How does a small helical protein get a grip on a surface made of prolines, leucines, methionines and histidines, with charged groups scattered among them? The site on this copper(I)-binding protein poses that problem. Its strands and loops offer nonpolar patches to cover, but their polar neighbors need either a partner or access to water.

The target sequence is: MRRPAAAAAVLASVTVLAACSSSNASSSPDASSPDEAAQGRPRLSVSGAYVPEPPLADLAAGYLTIANTGTKADRLTSVTSDIAAEVAMHRTTSDGAMKHEKELPVPAAGRLTLRVGGLHLMLMDLKRRPRTGDTVTFVLHFAASAPISVKAPVKPATYRPDQ

The starting design, an 88-residue minibinder, is: DDDDDERRRRRRRLRRIREEMERRFRAFREEYADTFSPEQLNVIKEYFEFVFDRFKNADDLNEQGIQNAIDQIFTFFNNKFHKRDDDD

Backbone model:
């Protein structure tokens, strides 16, 4: 009578074969599978960030695009910047007025685009006046993703991104 | 009550300030229609809206401050667009 009757080896052998074929590949659908988690979440990247050189010393606009290649939507919930005491998200309405947006959706398999005449960042109470050639840092905060830090070049006030 | 009356007076002032800002933008657009593209005029209008949004949230409304900011915006863009476009 031996502890090797626990012939865990035999049990382990059966487990290894069965486990390889059946259980682990399929039975743990949750956090253990990186591929499944990656497919079931937002996958965000930021491009085209810039700040036009402002005509005023204390107020500037900011623009960028957030792409989401993931299968789940996210939301941009806030933005901070190294040069501003406050950053707000606004939408220009069809009549030209501005509306504060508490958060902005980043659709699954889609993008959120901030551009002149549409959605934008408003940088308020600037700590320094941005000038062409400077760099501004934005930190973007999301409901379902880690924050993203991006460096935005300051462009001439007349700058038009490629259409 | 007193708070309601103050809010109504504030709204009337804000409406007047906005109407003047819009009048000045329309006059600028008419005067410079051959100078600025519609897109450039939209950029200028967006800065007008930024200025108004800041002032509507301030404790003390400063009507002269808004008009001065509009003057700065006009001057800034005239200098940038005219220098960039040598042709009228």
């Amino acid at each position: 009578m031996r502890r090797p009757a626990a012939a865990a080896a035999v049990l382990a052998s059966v487990t290894v074969l069965a486990a390889c074929s059946s259980s682990n590949a399929s039975s743990s659908p949750d956090a253990s599978s990186p591929d499944e988690a990656a497919q079931g979440r937002p996958r965000l990247s930021v491009s085209g960030a810039y700040v036009p050189e402002p005509p005023l010393a204390d107020l500037a606009a900011g623009y960028l695009t957030i792409a989401n290649t993931g299968t789940k939507a996210d939301r941009l919930t806030s933005v901070t910047s190294d040069i501003a005491a406050e950053v707000a998200m606004h939408r220009t309405t069809s009549d030209g007025a501005m509306k504060h947006e508490k958060e902005l959706p980043v659709p699954a398999a889609g993008r959120l685009t901030l551009r002149v005449g549409g959605l934008h960042l408003m940088l308020m109470d600037l700590k320094r006046r941005p000038r062409t050639g400077d760099t501004v840092t934005f930190v973007l905060h999301f409901a379902a993703s880690a924050p993203i830090s991006v460096k935005a070049p300051v462009k001439p006030a007349t700058y038009r991104p490629d259409q | 009550d007193d708070d309601d009356d103050e809010r109504r007076r504030r709204r009337r002032r804000l409406r007047r300030i906005r109407e003047e800002m819009e009048r000045r933008f329309r006059a600028f657009r008419e005067e410079y229609a051959d100078t600025f593209s519609p897109e450039q005029l939209n950029v200028i209008k967006e800065y007008f809206e930024f200025v108004f949004d800041r002032f509507k949230n301030a404790d003390d409304l400063n009507e002269q401050g808004i008009q001065n900011a509009i003057d700065q915006i006009f001057t800034f863009f005239n200098n940038k667009f005219h220098k960039r476009d040598d042709d009228d």

Every structure and outcome here is a computer prediction, and none has been tested at the bench.

The binder meets the target mainly with its second and third helices. From helix 2, E46 hydrogen bonds to the target's Y63, F50 lies against its L59, M98 and M122, and R54 forms a salt bridge with its D58. From helix 3, I73, F76 and F77 gather around the target's P55. Each variant is compared with the baseline, the best design up to that point, and every swap is in the binder.

E49I, on helix 2, is predicted to leave binding about the same. The isoleucine rests against the target's G96 and M98, just as the glutamate does, and the binder's D53 picks up a contact with M98. Neither the charge nor the extra hydrophobicity seems to matter much here, and the baseline keeps E49.

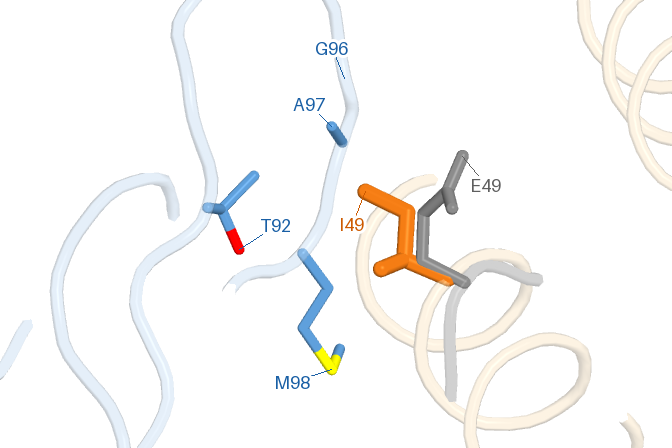
E49I near the target's G96 and M98, with the old side chain in gray, the new one in orange and target residues in blue. The close-ups each come from a single predicted structure, whose polar contacts are dashed; the description keeps to bonds found in a majority of the models.

D53Y, one turn along the same helix, is predicted to improve binding greatly. The short aspartate has no lasting contact with the target, whereas tyrosine reaches the target's H90 and M122. The binder's E46 also gains a contact with the target's V116. An aromatic ring suits both histidine and methionine as a neighbor, so the gain probably comes from covering strand surface that aspartate leaves unused. This variant becomes the baseline.

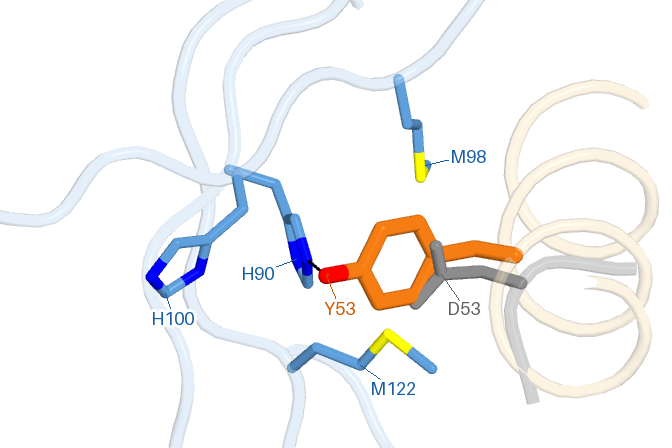
D53Y beside the target's H90, M98, H100 and M122.

On helix 3, F77T is predicted to impair binding severely. The phenylalanine sits against P55 and A157, which belong to separate loops of the target, while threonine keeps no steady hold on anything. A small polar side chain apparently cannot span this nonpolar patch, so F77 stays.

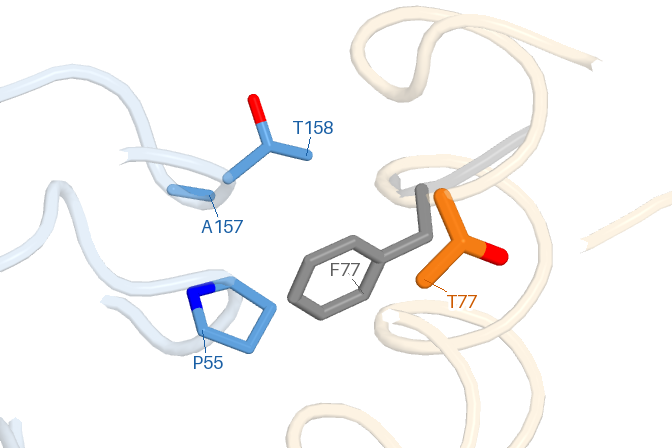
F77T with the target's P55, A157 and T158.

Next door, F76V is predicted to impair binding. The ring lies along the target's E53, P54 and P55 and also touches A157, but valine retains only P55. New contacts from the binder's E46 to the target's H120, and from Y53 to M98, do not make up the difference. Hydrophobicity alone seems insufficient at position 76, and valine is dropped.

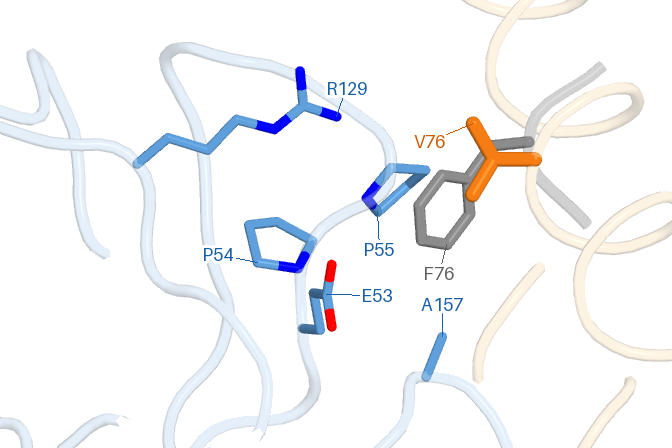
F76V with the target's E53, P54, P55 and A157.

Predicted binding is also impaired by F76H. Histidine is aromatic, but smaller and more polar than phenylalanine, and it too touches only P55. Elsewhere, the binder's E46 gains a hydrogen bond to the target's H120 and loses contact with V116. Together, the valine and histidine results suggest that this proline-rich loop favors a broad nonpolar face. The baseline keeps F76.

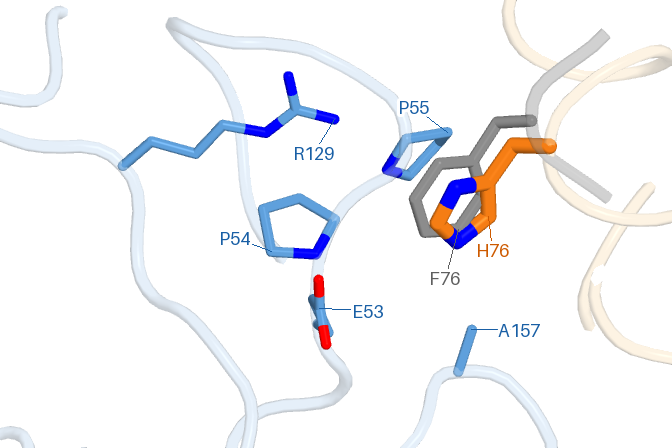
F76H with the target's E53, P54, P55 and A157.

Combining Y53R on helix 2 with A69F on helix 3 is predicted to impair binding badly, and the complex no longer has a reliable arrangement. In the baseline, Y53 covers the target's H90 and M122, while A69 only grazes its L56. Losing the tyrosine ring could be costly, and phenylalanine could crowd the loop, but the effects cannot be separated. Neither swap is kept.

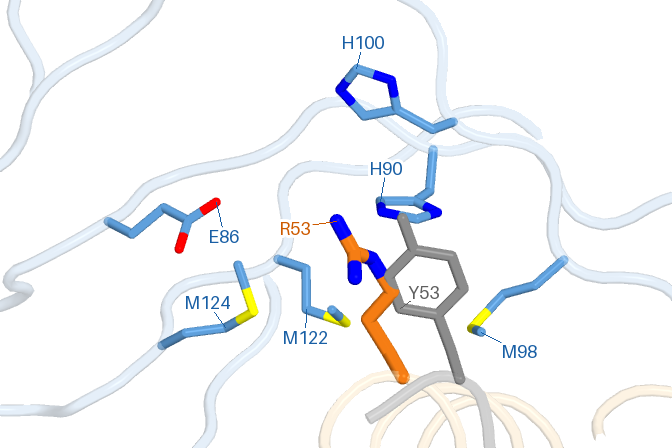
Y53R with the target's H90, M98, H100 and M122.

F50M, in the middle of helix 2, is predicted to improve binding. In the baseline, phenylalanine touches the target's L59, A61, M98, H120 and M122. Methionine keeps A61, M98 and M122, while the binder's E46 trades its contact with V116 for one with H120. The better design thus touches less of the target from this position. Perhaps a long, flexible side chain settles among the target's methionines more comfortably than a rigid ring. M50 joins the baseline.

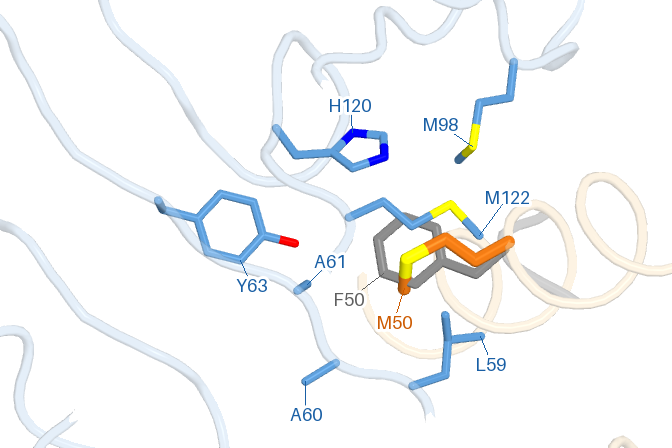
F50M among the target's L59, A61, M98, H120 and M122.

L61V, in a binder loop, is predicted to impair binding. Neither leucine nor valine makes a steady contact with the target, so the interface offers no explanation. An effect on the binder's own shape is possible, and L61 is retained.

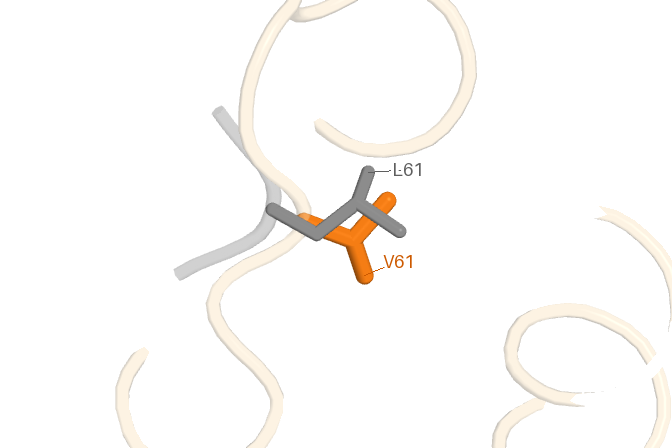
L61V, with no target residue close enough to be drawn.

Together, M50V and Q72W are predicted to impair binding sharply, leaving no dependable model of how the proteins meet. Before the swaps, M50 nestles against the target's A61, M98 and M122, and Q72 on helix 3 leans on its L56. Valine may be too short for the first spot, or tryptophan too bulky for the second. Neither is tested alone, and both are discarded.

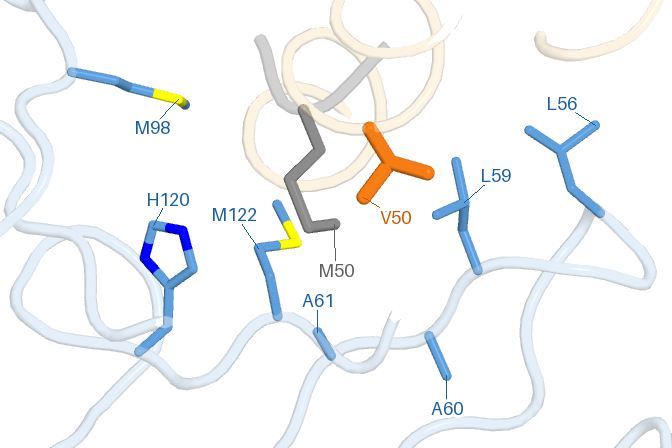
M50V with the target's A61, M98 and M122.

A69V is predicted to impair binding. Alanine only brushes the target's L56, whereas valine makes full contact, and the binder's Q40 gains a contact with the target's T158. Those additions look favorable and do not explain the loss. Valine's branching close to the backbone may sit poorly in helix 3, though that is only an inference. The baseline is unchanged.

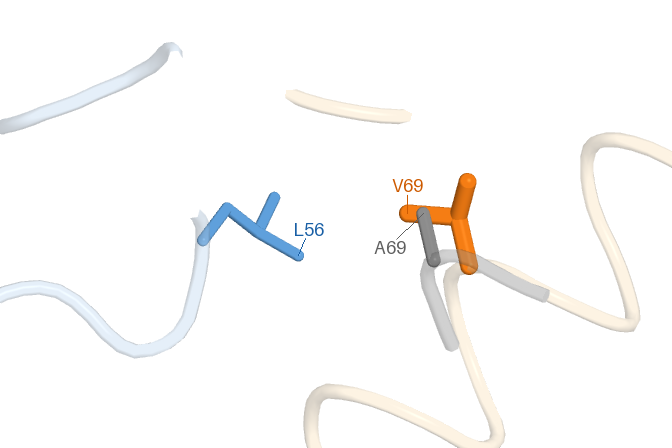
A69V next to the target's L56.

The pair V43A and A69D is predicted to improve binding. On helix 2, alanine preserves valine's contact with the target's V116. On helix 3, aspartate replaces a glancing touch on L56 with a negative charge near the target's D58, which would ordinarily be unfavorable. Meanwhile, the binder's F36 meets the target's T158, and Q40 hydrogen bonds to the T158 backbone and rests against R160. E46 loses its contact with H120.

A smaller residue at 43 might let this end of helix 2 settle closer to the target, but neither swap can be credited individually. Both enter the baseline.

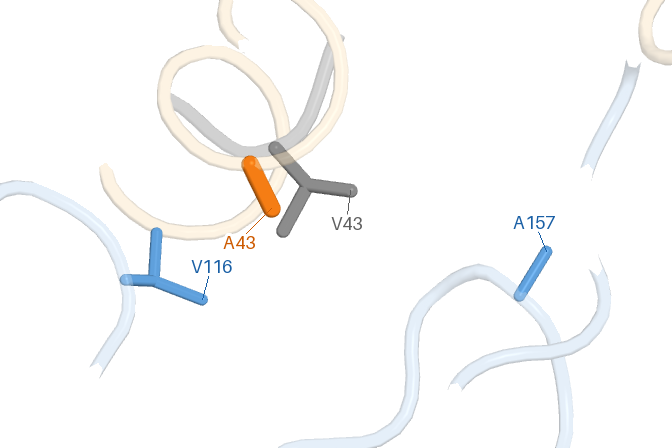
V43A with the target's V116 and A157.

Y47N, on helix 2, makes no appreciable difference to predicted binding. Tyrosine stretches along the target's P54, P55 and L56, while asparagine touches only P55, and the binder's F76 loses contact with the target's E53. In exchange, the binder's I44 and F77 reach the target's T158, and M50 reaches A60. These adjustments may offset the missing ring. With no clear gain, Y47 stays.

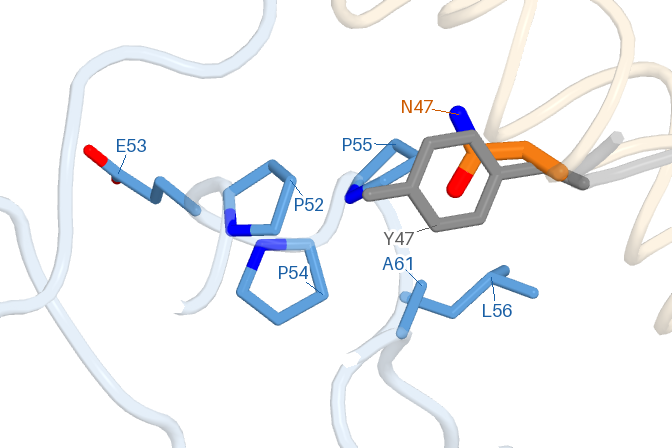
Y47N alongside the target's P54, P55 and L56.

A large impairment in binding is predicted for E46R with I73T. On helix 2, glutamate hydrogen bonds to the target's Y63 and the backbone of G117, and touches V116. Arginine gives these up, bonding to T92 and lying against T92 and H120. On helix 3, isoleucine covers the target's P55 and L56, but threonine keeps only P55. The charge reversal, the reduced nonpolar cover or both could be responsible, and neither swap carries forward.

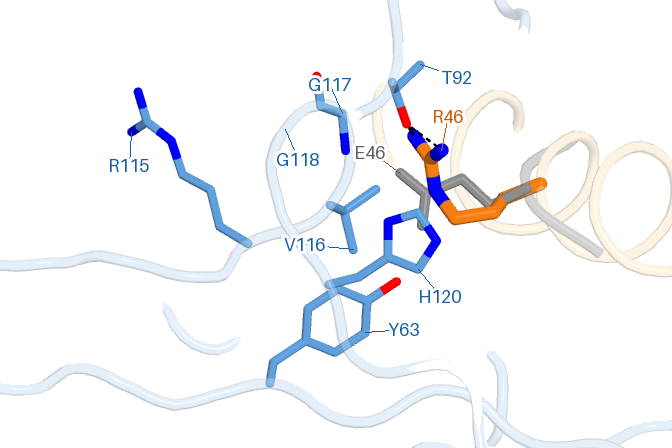
E46R with the target's Y63, T92, V116, G117 and H120.

Q40N and R54E, both on helix 2, are together predicted to impair binding substantially. Glutamine bonds to the backbone of the target's T158 and touches R160, whereas the shorter asparagine scarcely reaches T158. Arginine pairs with the target's D58 and lies against L59. Glutamate loses both, touching M122 instead and bringing its charge near the target's acidic D125. Either disruption is a plausible cause, so the blame cannot be assigned. Q40 and R54 remain.

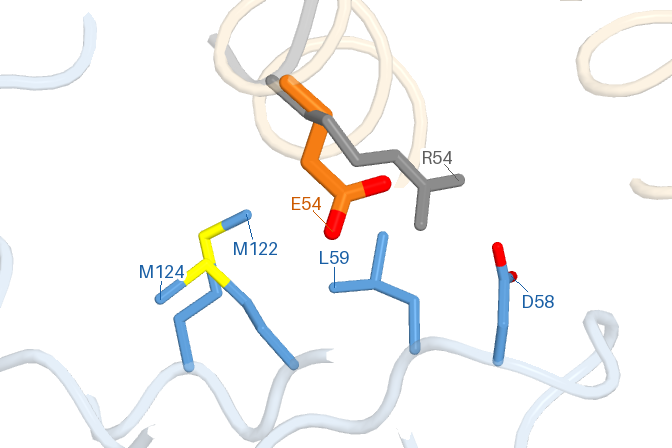
R54E with the target's D58, L59 and M122.

With G65R, on helix 3, predicted binding is essentially unchanged. Glycine has no persistent target contact, while arginine forms a salt bridge with the target's D58. The binder's F76 also loses its contact with the target's E53. An additional ion pair may be worth little when D58 already has a partner in the baseline, and glycine is kept.

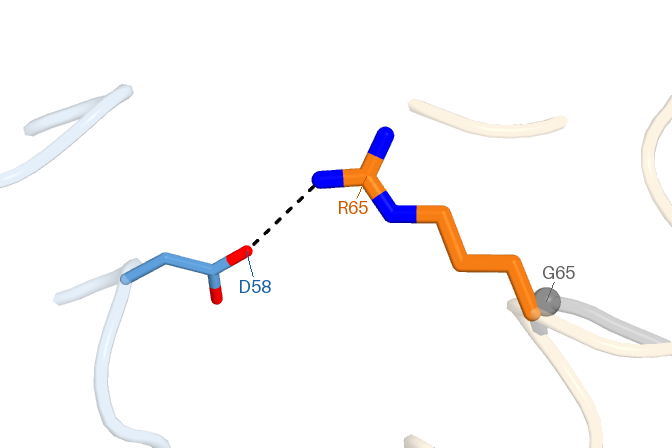
G65R near the target's D58.

E46H is predicted to neither improve nor impair binding noticeably. Glutamate's hydrogen bonds to the target's Y63 and G117 disappear, along with its V116 contact. Histidine instead bonds to the target's H120 and sits against both H120 and M98, while the binder's M50 gains A60. Position 46 evidently does not require a negative charge, perhaps because another polar partner is available. The baseline keeps E46.

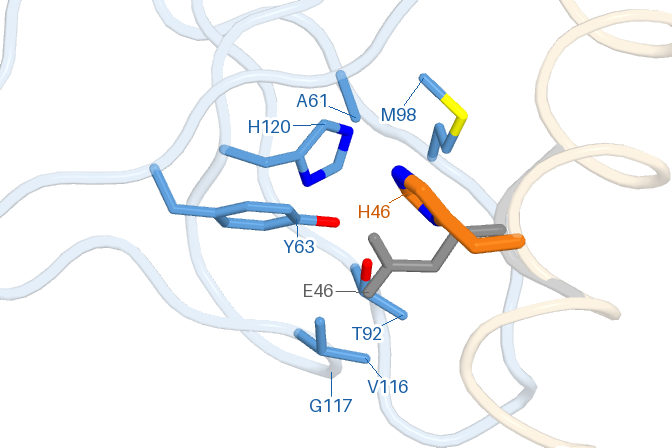
E46H with the target's Y63, M98, G117 and H120.

The best design overall carries V43A, F50M, D53Y and A69D. It is predicted to bind far better than the starting design, and its interface is modelled with confidence. In that model, the binder's Y53 also hydrogen bonds to the target's H90 and touches M98.

The final sequence is: DDDDDERRRRRRRLRRIREEMERRFRAFREEYADTFSPEQLNAIKEYFEMVFYRFKNADDLNEQGIQNDIDQIFTFFNNKFHKRDDDD

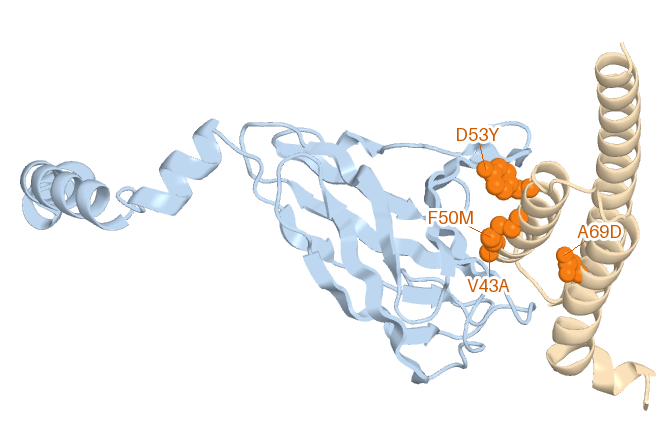
The whole final complex, with the target in pale blue, the binder in pale orange and side chains that differ from the start as orange spheres.

For this target, the predictions favor a binder that covers two patches. On the strands around the target's H90, M98 and M122, they favor tyrosine at binder position 53 and flexible methionine at 50. On the loops around the target's P55 and A157, they favor large nonpolar rings at binder positions 76 and 77, where the smaller replacements all fare worse.

The favored design also keeps the binder's Q40 bonded to the target's T158, R54 paired with D58, and I73 against P55 and L56, although the evidence for each comes from paired swaps. Alanine at 43 and aspartate at 69 are likewise supported only as a pair. Binder positions 46, 47, 49 and 65 each tolerate a quite different side chain.

The predictions argue against shrinking the phenylalanines on helix 3, placing valine at binder position 61 or 69, and disturbing the polar contacts at 40 and 54 together. They also caution against judging a swap by how much it touches, since an added contact or salt bridge does not necessarily improve predicted binding.